Biochemist: The target is a group II intron maturase-specific domain-containing protein from Bacillota, with this sequence: MSLLGVQQIGYGSVSNKAKKAMRQTIRDWRMNWRSNRTLEEIATKVNPVIRGWINYYGRFYKSEMHEVLKHMNRALVRWVQCKYKKLKRHQRCATHWLGKIAKRETKMFTHWQWGITPPTG

The starting minibinder is: MSEEEEEEEEEAEKAMRKLRKYLREVKQELKNGNVEEARQLMALVYGQANRLRSMGHPNKELIREAERLDREIDRRLAQ

Modelled complex:
């Protein structure tokens, strides 16, 4: 009869497995090692994966998908910091730089089109 | 064979291994009665399937399997 029984049945493990796998996939892309590629080249390779996630997971688990896609933006900020020496130690500035790109070229990444962009400051 | 062709083949093989892995996990969750978890894992299946299609390496057998699992999940969630 306790509310405690409800809290233990599958809620955390069900929602965490897919989200953890998505975050690990983003980490495995090693954005900080891809500074010799343009953002367009990166987007071409990752957009199909992200589109698959959004089309299936985003309809049922919207807030969780937002969390994963914010993690993707943070990975892209690390790419910016590895690409541009002036920004290497300036994460906020790198984030705002990327946010300006996302505002100008929103269609470049699928998740930007979906509404998850870095802040512009 | 160029370095770009070798890298593309390695990426396709990696995506294929992940696709097979996620399909196995979906099937295991369905056998265990965890239909909601299976539904969430299908997102990972479609992510890798889309990756393979964009690289020109679709696998019709695995895509048909994914579609069968998707229909089974929908059926079981509908009651």
């Amino acid at each position: 009869m306790s509310l405690l029984g409800v809290q233990q049945i599958g809620y955390g493990s069900v929602s965490n497995k897919a989200k953890k796998a998505m975050r690990q996939t983003i980490r495995d892309w090693r954005m900080n090692w891809r500074s010799n590629r343009t953002l367009e080249e990166i987007a071409t390779k990752v957009n199909p994966v992200i589109r698959g996630w959004i089309n299936y997971y985003g309809r049922f688990y919207k807030s969780e998908m937002h969390e994963v896609l914010k993690h993707m933006n943070r990975a892209l900020v690390r790419w910016v910091q590895c690409k541009y020496k002036k920004l290497k130690r300036h994460q906020r500035c790198a984030t705002h730089w990327l946010g300006k790109i996302a505002k100008r070229e929103t269609k470049m990444f699928t998740h930007w089109q979906w509404g998850i962009t870095p802040p512009t400051g | 064979m160029s370095e770009e062709e070798e890298e593309e083949e390695e990426e396709a093989e990696k995506a294929m291994r992940k696709l097979r892995k996620y399909l196995r996990e979906v099937k295991q969750e369905l056998k265990n009665g965890n239909v909601e978890e299976a539904r969430q894992l299908m997102a990972l299946v479609y992510g890798q399937a889309n990756r393979l299609r964009s690289m020109g390496h679709p696998n019709k057998e695995l895509i048909r399997e994914a579609e069968r699992l998707d229909r089974e999940i929908d059926r079981r969630l509908a009651q």

Structural biologist: Every structure and outcome here is a computational prediction, with no lab measurement behind it.

Biochemist: The first round combines Leu41→Trp in binder helix 2 with Asp70→Phe in helix 3. Tell me if that compromises predicted binding.

Structural biologist: It doesn't; it strengthens it greatly, and both substitutions enter the parent sequence. Leu41 touches the target's Ala18, whereas the broader tryptophan lies against Lys17 and Ala21. Phe70 gives up aspartate's hydrogen bond to target Tyr56 but still packs against it. Burying more nonpolar surface probably helps, though neither substitution can be credited alone.

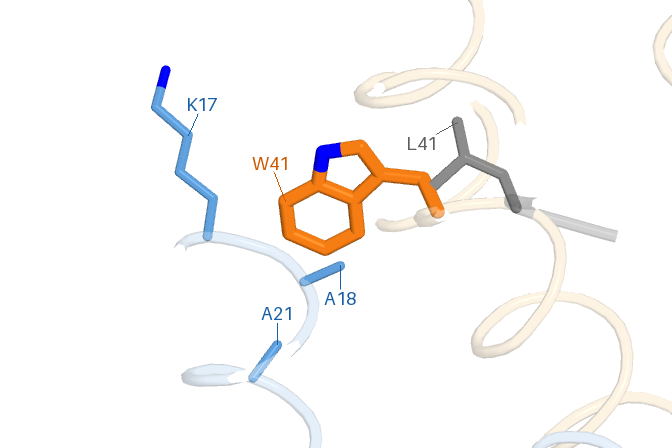
Leu41→Trp beside target Lys17, Ala18 and Ala21, with the old side chain gray, the new one orange and target residues blue. Each close-up shows one of several predicted models, with close polar atoms joined by dashes; some don't hold up in repeat predictions, and the text doesn't count them.

Biochemist: Is the target predicted to be bound less tightly after Leu44→Val, in helix 2?

Structural biologist: Yes, far less tightly, so leucine stays. It reaches target Ala18, Ala21, Met22 and Trp53, while valine keeps only Ala18 and Met22. The shorter side chain apparently underfills this hydrophobic patch.

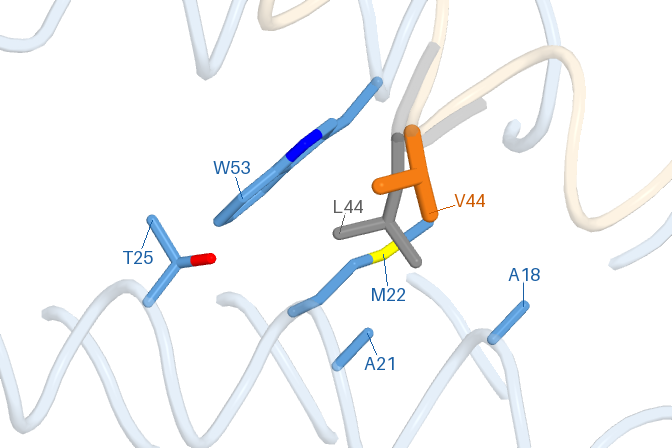
Leu44→Val with target Ala18, Ala21, Met22 and Trp53.

Biochemist: Tag the prediction for Gln40→Arg, also in helix 2: better, worse or tie.

Structural biologist: Better, and it joins the parent sequence. Arginine keeps glutamine's packing against target Tyr57 and Tyr61 and adds a salt bridge to Glu64. That charge pairing is the likely benefit, although binder Glu37 also gains a hydrogen bond to the target's Ala18 backbone.

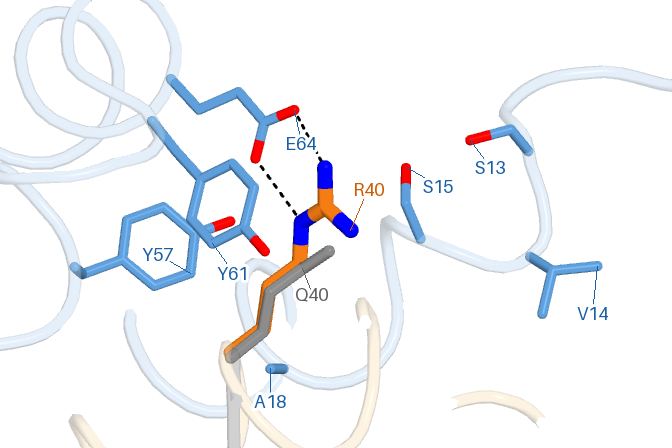
Gln40→Arg with target Tyr57, Tyr61 and Glu64.

Biochemist: What is the expected outcome of Tyr22→Phe in helix 1 together with Arg40→Gln?

Structural biologist: Probably diminished binding, so neither is kept. Binder residue 22 only grazes the target near Thr25 with either ring. Glutamine loses the salt bridge to target Glu64, and hydrogen bonds from binder Glu37 and Arg39 disappear. Since this undoes the previous gain, I suspect position 40.

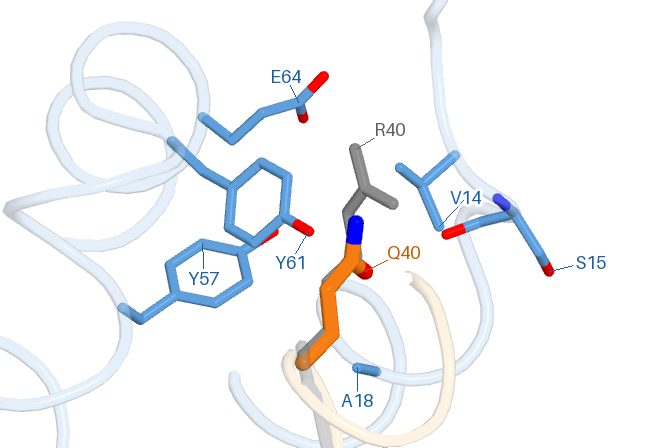
Arg40→Gln with target Tyr57, Tyr61 and Glu64.

Biochemist: Does Leu44→Ala compromise binding in the model?

Structural biologist: Yes, severely, and the parent sequence stands. The variant cannot be placed reliably on the target, so I can't describe its contacts. A methyl group presumably cannot replace leucine against target Ala18, Ala21 and Met22, which fits the valine result.

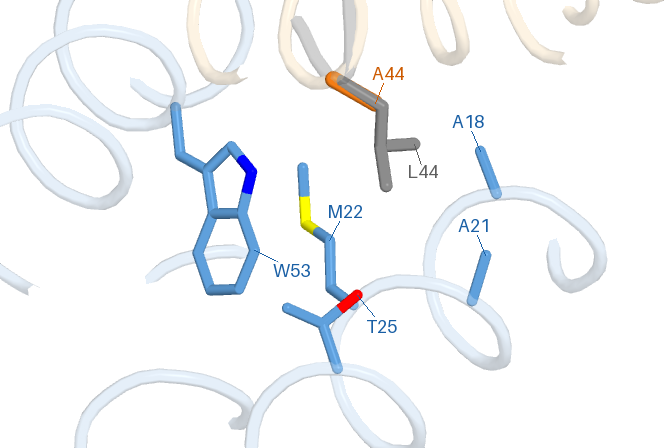
Leu44→Ala laid onto the earlier design's pose, with target Ala18, Ala21 and Met22.

Biochemist: Should we expect looser binding after Glu37→Gln and Tyr46→Ala, both in helix 2?

Structural biologist: No, about equally tight, and the parent sequence is unchanged. Glu37 touches target Ser15 and hydrogen-bonds to the Ala18 backbone; glutamine merely brushes Asn16. Ala46 retains tyrosine's contact with target Tyr56 and adds Gly52. Neither original side chain looks essential, unless the effects cancel.

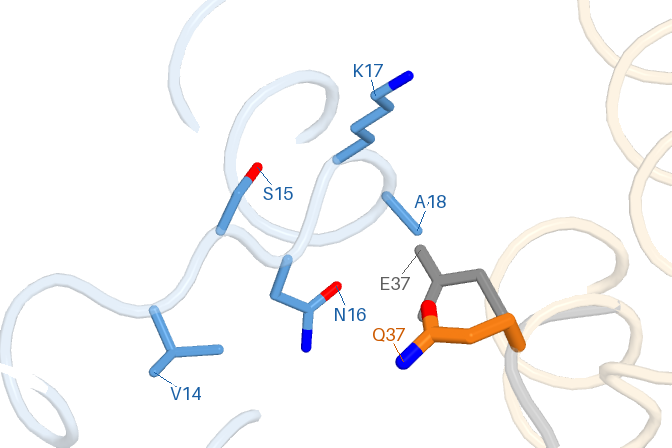
Glu37→Gln with target Ser15, Asn16 and Ala18.

Biochemist: Is Asn50→Tyr, further along helix 2, predicted to be better, worse or a tie?

Structural biologist: Better, so it is carried forward. Asparagine touches target Pro48 and hydrogen-bonds to its backbone. Tyrosine spreads across the target's Pro48, Arg51, Gly52 and Tyr56, and hydrogen-bonds to Asn55. Glycine's lack of a side chain plausibly leaves room for the ring. Binder Glu11 also gains a salt bridge to target Lys45.

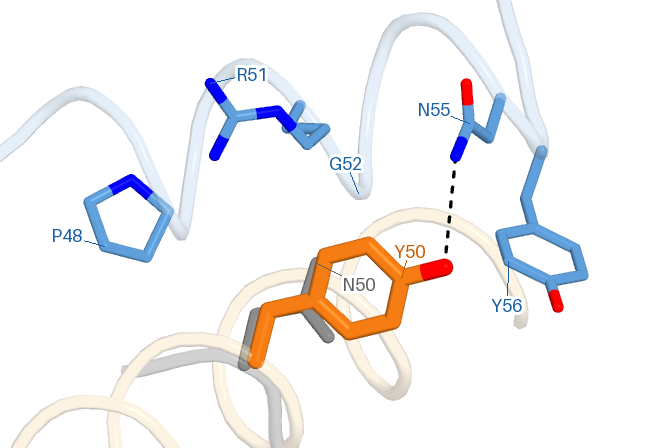
Asn50→Tyr with target Pro48, Arg51, Gly52, Asn55 and Tyr56.

Biochemist: What do you expect from Ser54→Ala, one helical turn on?

Structural biologist: Probably unchanged binding, and serine stays. Both residues rest against target Pro48, so the hydroxyl seems to add little. Binder Arg51 loses contact with target Lys45 at no evident cost.

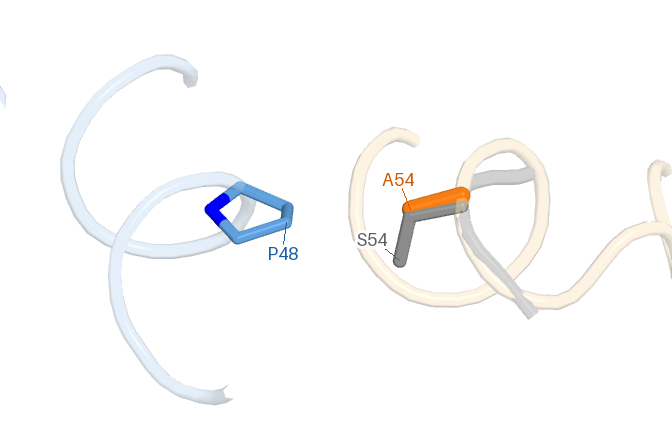
Ser54→Ala beside target Pro48.

Biochemist: Tell me if Ala43→Trp, midway along helix 2, compromises predicted binding.

Structural biologist: Yes, badly, and it is dropped. Alanine tucks against target Tyr56 and Tyr57, whereas the tryptophan variant has no dependable bound arrangement. I infer that the helix sits too close to those rings to admit something so bulky.

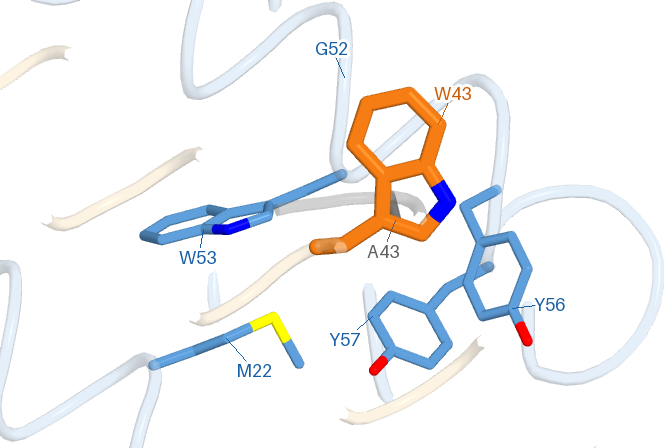
Ala43→Trp with target Gly52, Trp53, Tyr56 and Tyr57.

Biochemist: Will the modelled complex be less tight after Tyr46→Gln?

Structural biologist: Yes, less tight, so tyrosine remains. Glutamine touches target Gly52 instead of Tyr56. Binder Tyr50 also loses Tyr56, and Phe70 loses target Phe60, although binder Arg39 and Met42 pick up Tyr56. Alanine was tolerated in its paired substitution, so the trouble may be polarity more than the missing ring.

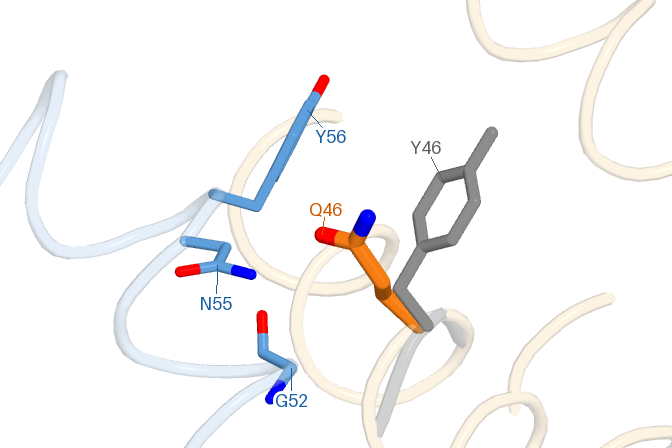
Tyr46→Gln with target Gly52, Asn55 and Tyr56.

Biochemist: How would you tag the prediction for Arg40→Lys: better, worse or tie?

Structural biologist: A tie, and arginine stays. Lysine preserves the packing against target Tyr57 and Tyr61 and the salt bridge to Glu64, adding a hydrogen bond to the Ser15 backbone while a few contacts elsewhere lapse. Either long, positive side chain seems to serve.

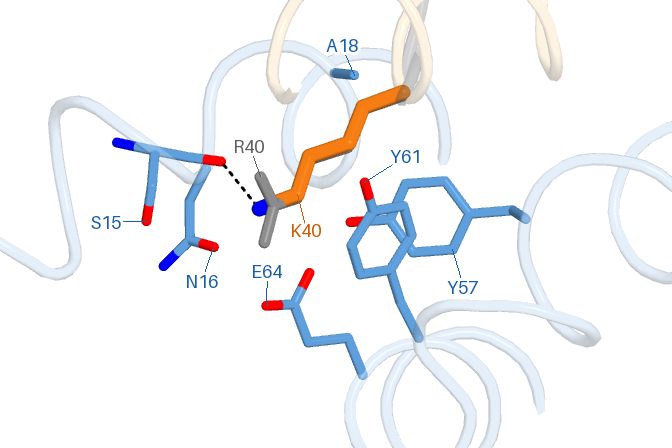
Arg40→Lys with target Ser15, Tyr57, Tyr61 and Glu64.

Biochemist: What is the expected outcome of Glu37→Asp with Trp41→Leu?

Structural biologist: Probably unchanged binding, so the parent sequence holds. Aspartate trades glutamate's hydrogen bonds to the target's Lys17 and Ala18 backbone for contact with Val14. Leucine keeps Lys17 and Ala18 but loses Ala21. Tryptophan thus looks dispensable here, hinting that Phe70 mattered more in the first round, though neither is tested alone.

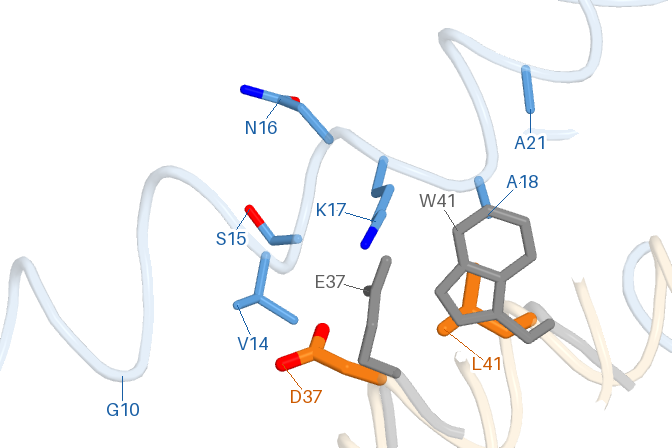
Trp41→Leu and Glu37→Asp with target Val14, Lys17, Ala18 and Ala21.

Biochemist: Is binding predicted to be compromised by Arg39→Ala, in helix 2?

Structural biologist: Yes, heavily, and arginine is retained. It lies against target Phe60 and Tyr61 and hydrogen-bonds to Tyr61, while alanine only skims Tyr57. Binder Glu36 also loses a backbone hydrogen bond to Tyr61. New contacts elsewhere, including a salt bridge from binder Asp74 to target Arg59, apparently cannot compensate.

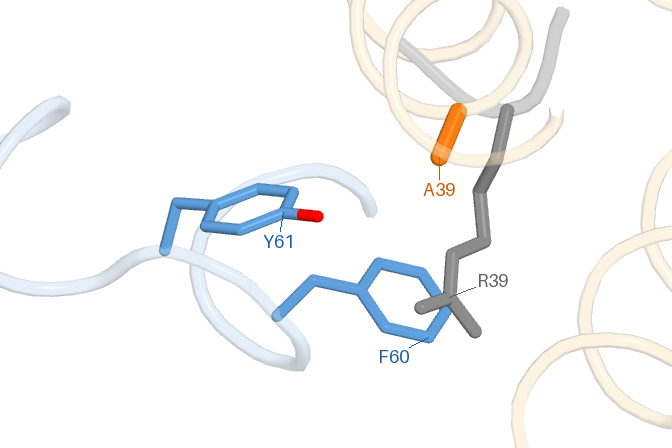
Arg39→Ala with target Phe60 and Tyr61.

Biochemist: Do you expect the target to be held less tightly after Tyr46→Met?

Structural biologist: No, about as tightly, and we keep tyrosine. Methionine preserves the contact with target Tyr56, and a few losses elsewhere hardly register. A flexible nonpolar chain seems an adequate stand-in for the ring.

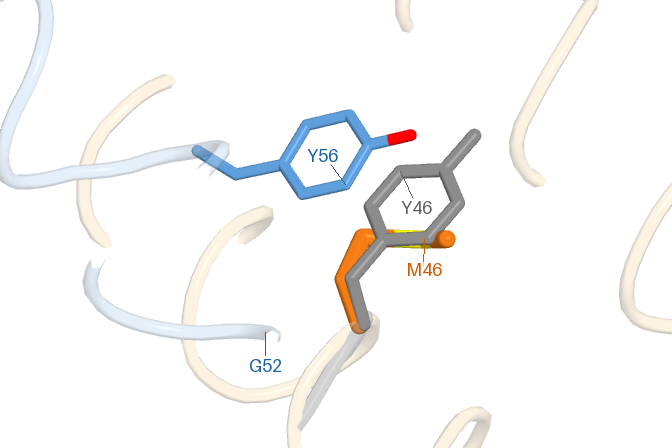
Tyr46→Met with target Gly52 and Tyr56.

Biochemist: Give Arg39→Trp a predicted tag: better, worse or tie.

Structural biologist: Much worse, so it is discarded. No trustworthy placement emerges to show what replaces arginine's contacts with target Phe60 and Tyr61. With alanine also failing, bulk alone seems insufficient; arginine's flexible reach and hydrogen-bonding tip probably both count.

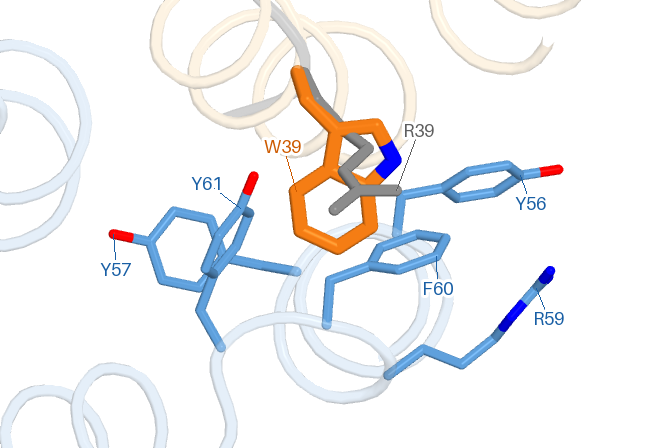
Arg39→Trp laid onto the earlier design's pose, with target Tyr56, Phe60 and Tyr61.

Biochemist: What should we expect from Arg40→Lys combined with Tyr46→Arg?

Structural biologist: Probably diminished binding, and neither is adopted. Lys40 keeps its contacts with target Tyr57, Tyr61 and Glu64, and was neutral alone, which points to Arg46. Like glutamine there, it touches Gly52 instead of Tyr56, while binder Tyr50 loses Tyr56 and Phe70 loses Phe60. Long polar side chains appear to unsettle this aromatic cluster.

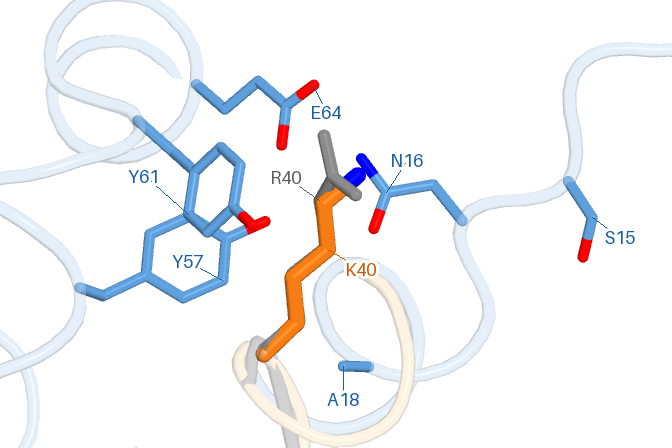
Arg40→Lys with target Tyr57, Tyr61 and Glu64.

Biochemist: Tell me if Tyr50→Val compromises binding in the prediction.

Structural biologist: Yes, by a wide margin, so tyrosine stays. Valine reaches only target Pro48, giving up the target's Arg51, Gly52 and Tyr56 and the hydrogen bond to Asn55. Binder Phe70 also loses target Phe60. Being hydrophobic is apparently not enough without tyrosine's reach.

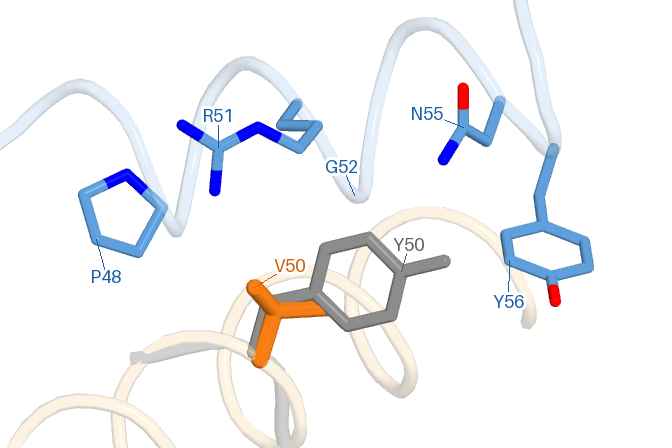
Tyr50→Val with target Pro48, Arg51, Gly52, Asn55 and Tyr56.

Biochemist: Which design is best overall?

Structural biologist: The parent sequence carrying Gln40→Arg, Leu41→Trp, Asn50→Tyr and Asp70→Phe. It has a confidently modelled interface and far better predicted binding than the start: MSEEEEEEEEEAEKAMRKLRKYLREVKQELKNGNVEEARRWMALVYGQAYRLRSMGHPNKELIREAERLFREIDRRLAQ

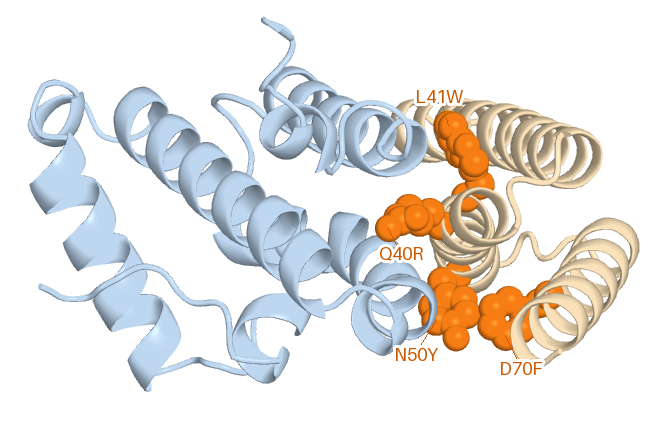
The whole final complex, with the target pale blue, the binder pale orange and side chains that differ from the start as orange spheres.

Biochemist: So what does this target want from a binder?

Structural biologist: The predictions favor an interface carried by binder helix 2. They favor arginine at 39 against target Phe60 and Tyr61, arginine or lysine at 40 to pair with Glu64, and small alanine at 43 against Tyr56 and Tyr57. Leucine at 44 covers the target's Ala18, Ala21 and Met22, and tyrosine at 50 spans Pro48 to Tyr56. From helix 3, Phe70 meets target Tyr56 and Phe60, though its benefit is seen only together with Trp41.

Binder positions 37, 41 and 54 appear more forgiving, and 46 accepts tyrosine, methionine or, in a paired substitution, alanine. The predictions argue against shrinking 39, 44 or 50, placing tryptophan at 39 or 43, removing the positive charge at 40, and putting glutamine or arginine at 46.